The target was the bAvd-like domain-containing protein.

Target sequence: MPLVHTLYAAYAAWHDILLKFPKAERYSLGETISRRLLETIELILGAASTADAAEKLKHLREASAKLDTLKLLVRLAKDCRCLPNQHYLDMESRLHEAGKMIGGWLKSIG

Starting binder sequence: MSEAEKLFEEVREKFGEFYGDLFEMMMEQSIIFLIYQLRGEFDERGYDVDDEEVAEKILKIAKKKIYKEFAKRAEKFIKAFS

Here is the predicted structure of the unmutated complex.
């Protein structure tokens, strides 16, 4: 699934950013972003693993909400100077792409 | 080998290394995140989270819960794509 690969690549890119994250924020804001990325992957795999349309929609809507929160948290990390602007723009692009794929999937079911 | 790990091997065999490795990575990271969460909860309740016995209990709780969850997730994935 392209969406799963996109989210995995976003997690891998975030892992590299986290290695250089300020220690004061690494295990708070940094870890929170990592956990939400992982939870989003889990929700997408859950949506793919069910045939029930109502359950699939529930997983996808929750993933979309977590992804929206992720965009805000990554911006907060940039605003707090936890990562360079170039890395922020890269992460924002990846999350935007994933958001478009989730939106398309939601429309295909609806 | 745990039930979850056996199911991850089945995922690798049926759907490729990427998905098997993905399930394994997700389970390992989920254990770490749950350990951090439990340490916070135990600390708030007055436990010494640096005490070896407390740390071992937290690890046992986290692994037991997460292994069970990922066995279920892997099984559902295999069923949906079989």

Every structure described here was computed, and every binding outcome was inferred from those models rather than measured.

## Round 1: Position 77

Binder phenylalanine 77, which rested against the target's Leu45, was changed to histidine. Once this mutation was introduced, the design became a weaker binder in the prediction, and the starting sequence remained the parent. The variant could not be placed reliably on the target, perhaps because a polar ring is a poor partner for leucine.

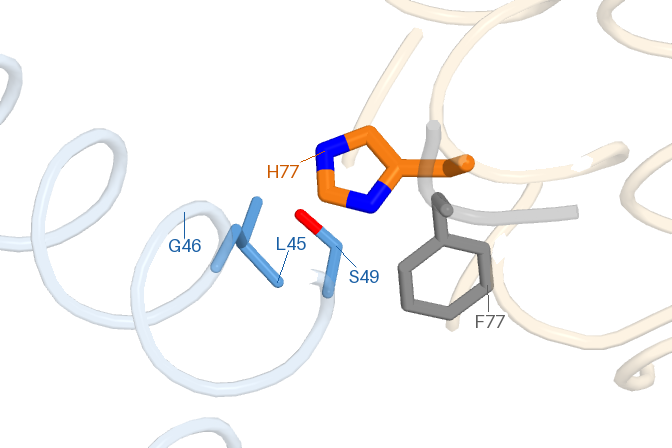
Phenylalanine 77 to histidine, with the old side chain in gray, the new one in orange, and target Leu45, Gly46 and Ser49 in blue. Throughout, dashed lines are the polar contacts of just the one model drawn; the discussion ignores those that don't recur across predictions.

## Round 2: Positions 33 and 69

Phenylalanine 33 to histidine was paired with glutamate 69 to lysine. Phe33 had lain against target Glu31, Ser34, Arg35 and Leu38, whereas Glu69 had no consistent partner. The predicted binding verdict was strongly favorable, and the variant became the parent.

His33 left Leu38 but hydrogen-bonded to Glu31, Lys69 formed a salt bridge with target Glu42, and binder Tyr36 met target Tyr27. Both mutations plausibly complemented acidic groups, although their contributions could not be separated.

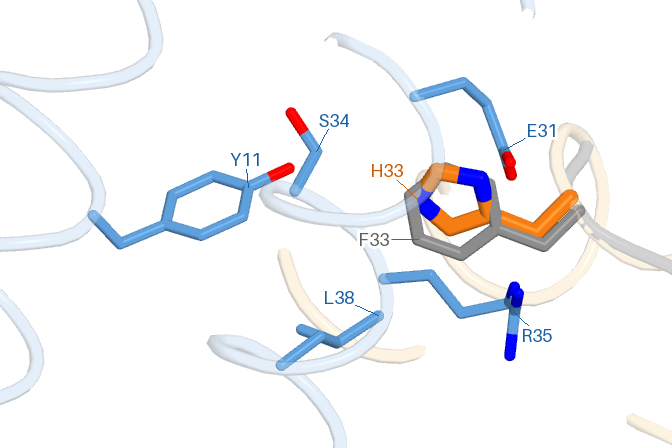
Phenylalanine 33 to histidine, with target Glu31, Ser34, Arg35 and Leu38.

## Round 3: Position 25

Methionine 25, in contact with target Tyr8 and Tyr11, was changed to phenylalanine. With the parent as the baseline, this sharply lowered predicted affinity. Phe25 reached both tyrosines, but binder Phe77 lost target Leu45, suggesting that a rigid ring in place of a flexible chain disturbed packing elsewhere.

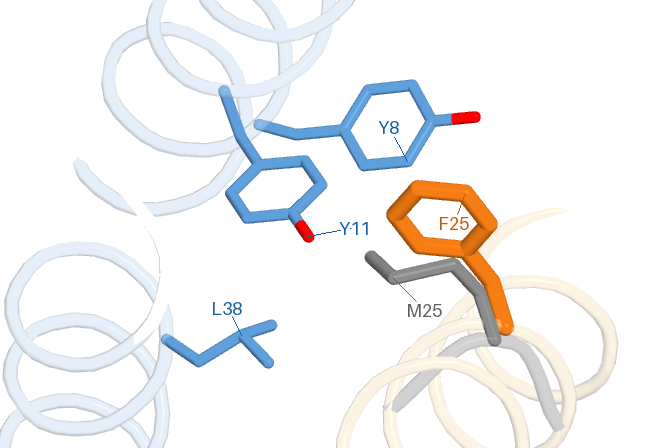
Methionine 25 to phenylalanine, with target Tyr8, Tyr11 and Leu38.

## Round 4: Positions 19 and 33

Tyrosine 19 to histidine accompanied histidine 33 to tyrosine. Tyr19 had hydrogen-bonded to the backbone of target Met1, and His33 to target Glu31. The variant was predicted to bind far less tightly than the parent. No dependable arrangement of the complex emerged, so disruption of either hydrogen bond remained only a possible explanation.

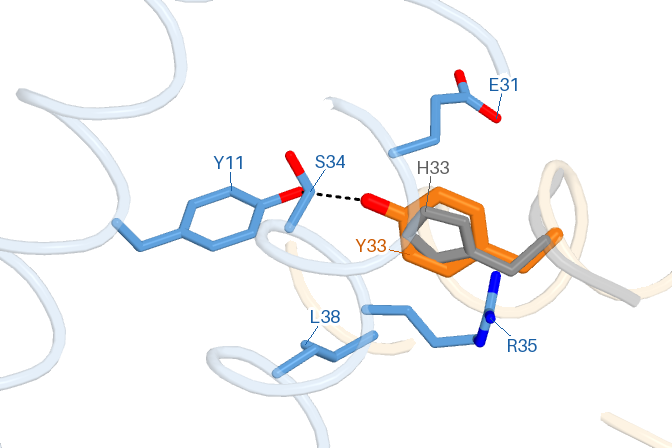
Histidine 33 to tyrosine, with target Glu31, Ser34, Arg35 and Leu38.

## Round 5: Position 81

Phenylalanine 81, which leaned on target Ala48 from the binder's third helix, was changed to asparagine. With this mutation, the design became a tighter binder in the model and replaced the parent. Asn81 hydrogen-bonded to the backbone of Ala48, and binder Tyr36 to that of target Tyr27. An accessible backbone group probably suited a small amide better than a large nonpolar ring.

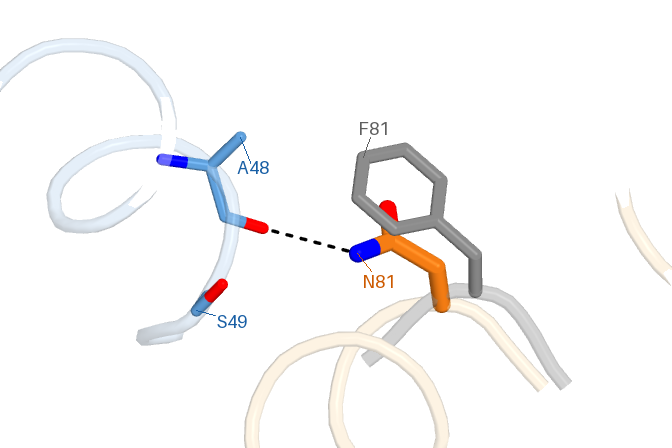
Phenylalanine 81 to asparagine, with target Ala48 and Ser49.

## Round 6: Position 18

Phenylalanine 18, nestled against target Val4, His5 and Tyr8, was changed to tyrosine. The computed verdict on binding was strongly unfavorable. Tyr18 kept His5 and Tyr8 but exchanged packing against Val4 for a hydrogen bond to its backbone. That bond may not have repaid the cost of taking a hydroxyl out of water.

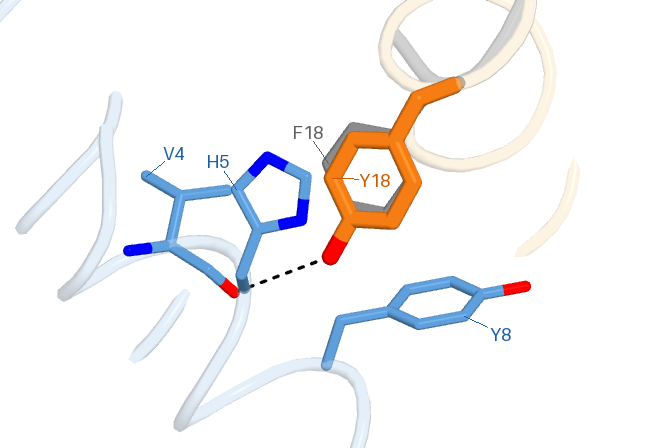
Phenylalanine 18 to tyrosine, with target Val4, His5 and Tyr8.

## Round 7: Position 73

Arginine 73, which formed a salt bridge with target Glu42, was changed to lysine. Relative to the parent, the mutation raised predicted affinity and was carried forward. Lys73 preserved the bridge and also lay against Glu42, while binder Tyr36 lost its hydrogen bond to target Tyr27. The slimmer cation may have fitted more closely beside the glutamate in this background.

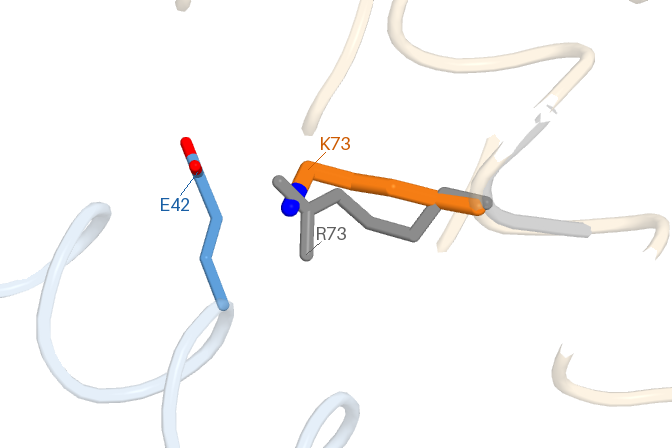
Arginine 73 to lysine, with target Glu42.

## Round 8: Positions 22 and 23

Leucine 22 to asparagine was combined with phenylalanine 23 to methionine. Both original residues had touched target Leu45, and Leu22 also met target Tyr8. The resulting complex was predicted to hold together far less tightly than the parent's. Its geometry was uncertain; an amide facing a hydrophobic patch was a plausible cause, but neither mutation was tested alone.

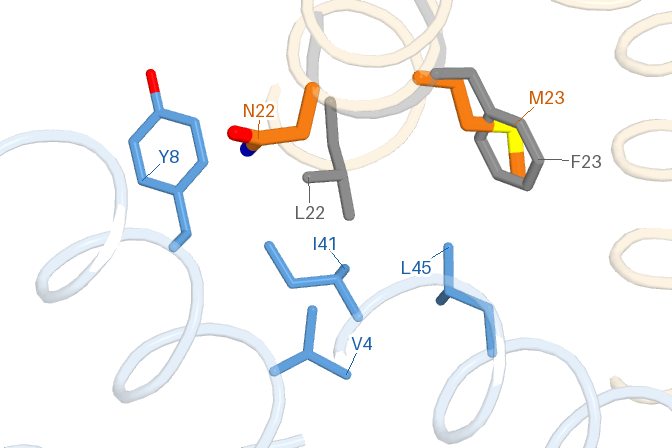
Leucine 22 to asparagine and phenylalanine 23 to methionine, superimposed on the parent's pose, with target Val4, Tyr8, Ile41 and Leu45.

## Round 9: Position 18

Phenylalanine 18, still against target Val4, His5 and Tyr8, was changed to histidine. Once this was in place, the design became a much weaker predicted binder. His18 hydrogen-bonded to His5 but left Val4 and Tyr8. Binder Lys73 also lost target Glu42, although binder Gln29 gained target Leu38. As with tyrosine, a polar bond seemed a poor exchange for nonpolar packing.

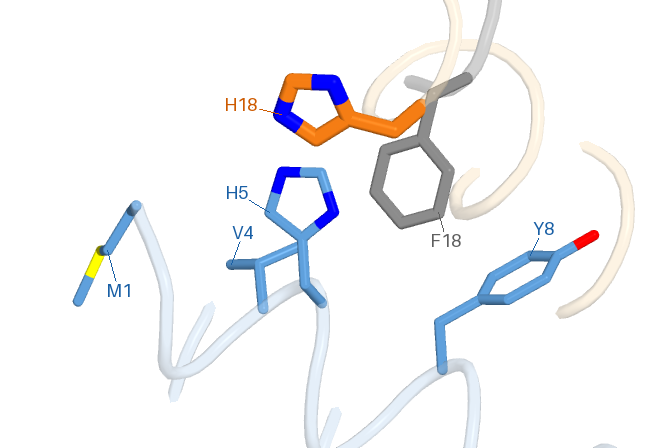
Phenylalanine 18 to histidine, with target Met1, Val4, His5 and Tyr8.

## Round 10: Positions 26 and 30

Methionine 26 to tryptophan came with serine 30 to isoleucine. Met26 had spanned target Leu38, Ile41, Glu42 and Leu45, while Ser30 only grazed Leu38 and Glu42. For this pair, the modelled binding verdict was strongly unfavorable.

Trp26 retained only Glu42 and Leu45, Ile30 found no lasting partner, and binder Phe23, His33 and Tyr36 each lost packing. The bulky indole may have fitted poorly where methionine could bend, though isoleucine could also have contributed.

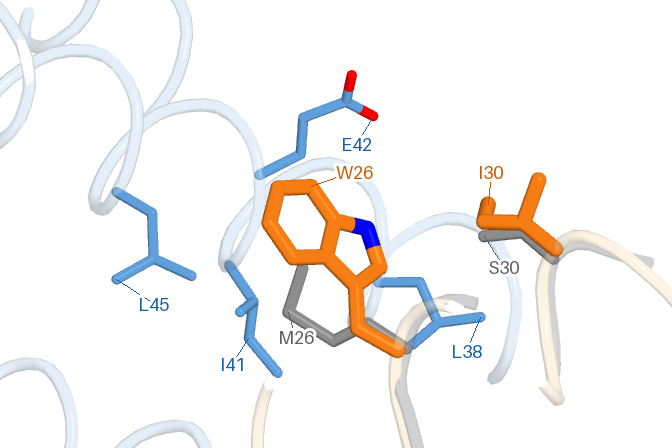
Methionine 26 to tryptophan and serine 30 to isoleucine, with target Leu38, Ile41, Glu42 and Leu45.

## Round 11: Position 19

Tyrosine 19, hydrogen-bonded to the backbone of target Met1, was changed to valine. Compared with the parent, this lowered expected affinity. Val19 made no sustained contact, presumably because it lacked tyrosine's reach and hydroxyl. New packing by binder Leu22, Gln29 and Phe77 apparently did not compensate.

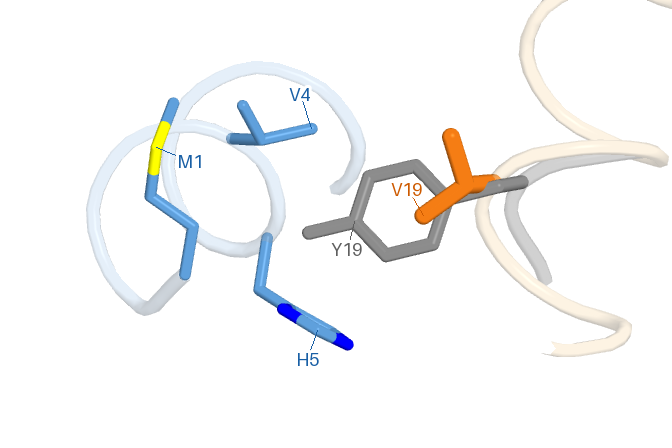
Tyrosine 19 to valine, with target Met1, Val4 and His5.

## Round 12: Positions 73 and 77

Lysine 73 to arginine was joined by phenylalanine 77 to leucine. Lys73 had bridged to target Glu42, and Phe77 had covered target Leu45. The variant was computed to bind far less tightly than the parent.

Arg73 maintained the bridge, but Leu77 merely brushed target Ser49, and binder Asn81 lost its bond to target Ala48. Uncovering Leu45 probably mattered, although arginine had also ranked below lysine in round 7.

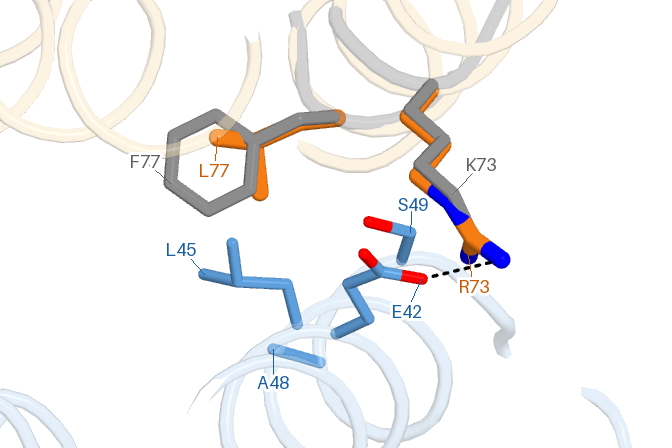
Lysine 73 to arginine and phenylalanine 77 to leucine, with target Glu42, Leu45, Ala48 and Ser49.

## Round 13: Positions 18 and 30

Phenylalanine 18 to isoleucine was paired with serine 30 to asparagine. Phe18 had contacted target Val4, His5 and Tyr8, and Ser30 had skimmed target Leu38 and Glu42. Once both mutations were introduced, the design became a tighter predicted binder and the new parent.

Ile18 lay against His5 and Tyr8, and Asn30 hydrogen-bonded to Glu42. Binder Gln29 bonded to the backbone of target Arg35, while binder Tyr19 took over from Leu22 and Phe23 at target Leu45. The gain may have come from adding polar bonds while keeping position 18 nonpolar, but neither mutation could be credited alone.

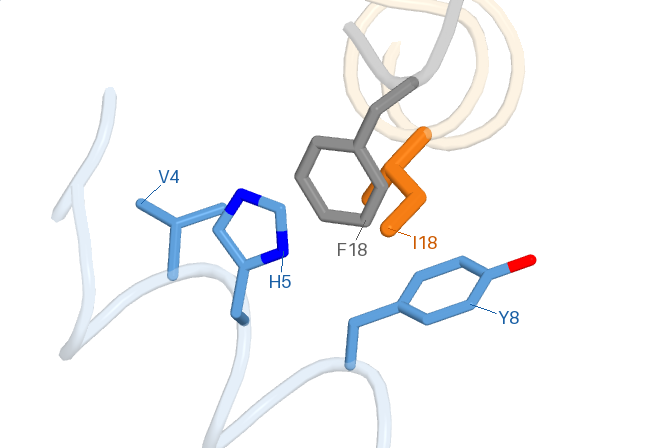
Phenylalanine 18 to isoleucine, with target Val4, His5 and Tyr8.

## Round 14: Positions 18 and 77

Isoleucine 18 to proline accompanied phenylalanine 77 to isoleucine. Ile18 had touched target His5 and Tyr8, and Phe77 target Leu45. The predicted verdict on binding was strongly unfavorable, and the model settled on no trustworthy binding mode. Proline may have distorted the binder's second helix, and isoleucine may have lacked the ring's reach.

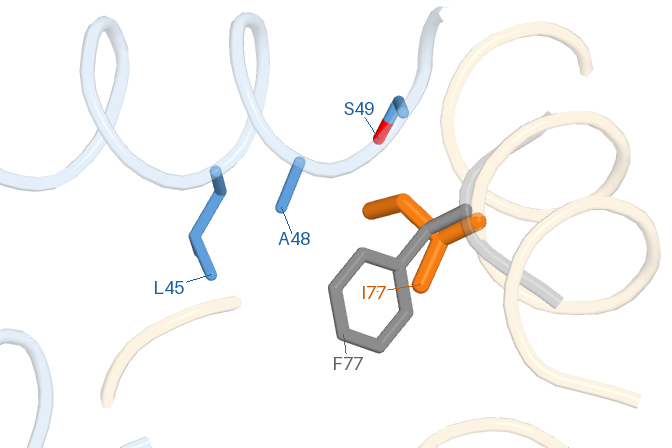
Phenylalanine 77 to isoleucine, superimposed on the parent's pose, with target Leu45, Ala48 and Ser49.

## Round 15: Position 22

Leucine 22, seated against target Tyr8 and Ile41, was changed to isoleucine. Against the parent baseline, this lowered modelled affinity. Ile22 kept both partners, and binder Phe23 and Met25 gained packing, but Gln29 lost its bond to target Arg35. These mixed changes offered no clear explanation, although branching near the backbone generally suits a helix less well.

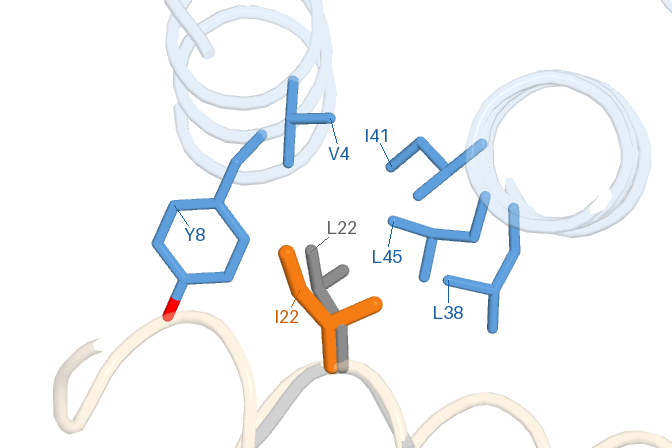
Leucine 22 to isoleucine, with target Val4, Tyr8, Leu38, Ile41 and Leu45.

## Round 16: Position 76

Lysine 76, which formed a salt bridge with target Glu55, was changed to arginine. The variant was predicted to bind about as tightly as the parent, which was retained. Arg76 made only glancing contact with target Ser49, so the lost bridge probably contributed little.

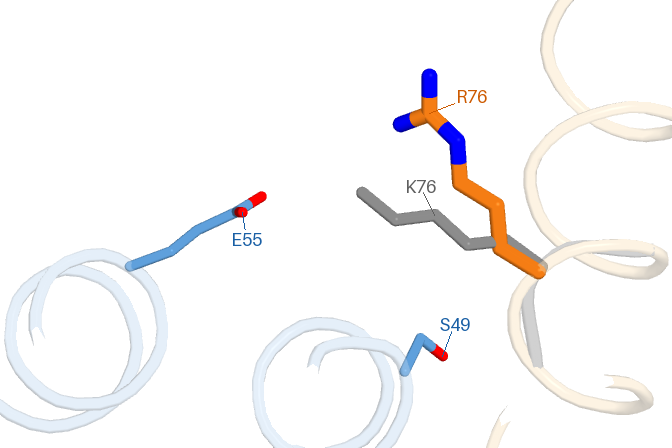
Lysine 76 to arginine, with target Ser49 and Glu55.

## Round 17: Positions 25 and 73

Methionine 25 to arginine was combined with lysine 73 to arginine. Met25 had rested on target Tyr11 and Leu38, and Lys73 had paired with target Glu42. With both in place, predicted binding became neither appreciably tighter nor weaker, and the parent stood.

Both arginines preserved those contacts, though binder Gln29 lost its bond to target Arg35. Arginine's flexible stem may have mimicked methionine in a way that phenylalanine could not.

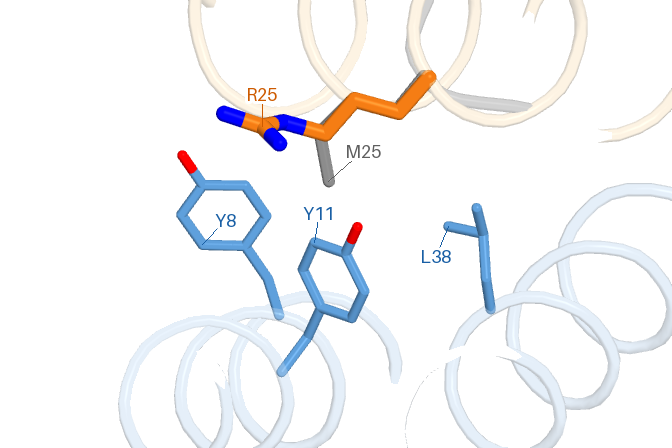
Methionine 25 to arginine, with target Tyr8, Tyr11 and Leu38.

## Round 18: Positions 69 and 73

Lysine 69 to histidine came with lysine 73 to tyrosine. Lys69 by now only just reached target Glu42, whereas Lys73 held the salt bridge to it. The computed binding verdict was strongly unfavorable.

His69 had no persistent contact, while Tyr73 lay across target Glu42, Leu45 and Gly46 and hydrogen-bonded to the backbones of Glu42 and Gly46. These additions seemingly could not replace positive charge beside the glutamate.

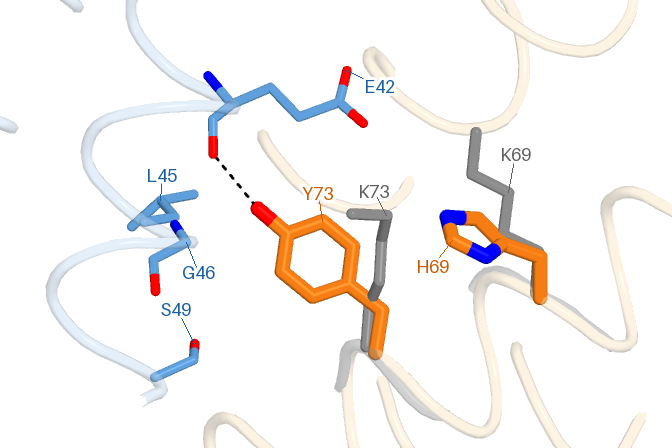
Lysine 73 to tyrosine and lysine 69 to histidine, with target Glu42, Leu45, Gly46 and Ser49.

## The resulting design

The round 13 variant ranked best overall and was predicted to bind far better than the starting design. It differed from that sequence in carrying Ile18, Asn30, His33, Lys69, Lys73 and Asn81.

Final binder sequence: MSEAEKLFEEVREKFGEIYGDLFEMMMEQNIIHLIYQLRGEFDERGYDVDDEEVAEKILKIAKKKIYKKFAKKAEKFIKANS

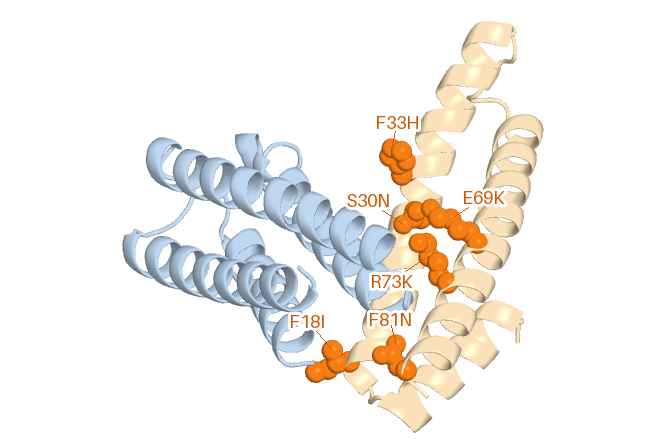
The whole final complex, with the target in pale blue, the binder in pale orange, and side chains that differ from the start as orange spheres.

The predictions favored a largely nonpolar face on the binder's second helix, covering target Tyr8, Tyr11, Leu38, Ile41 and Leu45. This meant isoleucine or phenylalanine at position 18, leucine at 22, a long flexible chain at 25 and methionine at 26, with Phe77 reaching Leu45 from the third helix. Around this core, they favored hydrogen bonds to the target backbone from Tyr19, Gln29 and Asn81, and both a cation at 73, preferably lysine, and an amide at 30 beside target Glu42. His33 and Lys69 helped as a pair but were not prominent in the final interface, and the salt bridge from position 76 appeared dispensable.

The models disfavored polar rings at 18 and 77, valine at 19, isoleucine at 22 and phenylalanine at 25. Paired mutations argued less directly against proline at 18, an amide at 22, tryptophan at 26, aliphatic residues at 77 and removing positive charge near Glu42. New hydrogen bonds tended to accompany better predicted binding only where the nonpolar core and that charge pairing were preserved.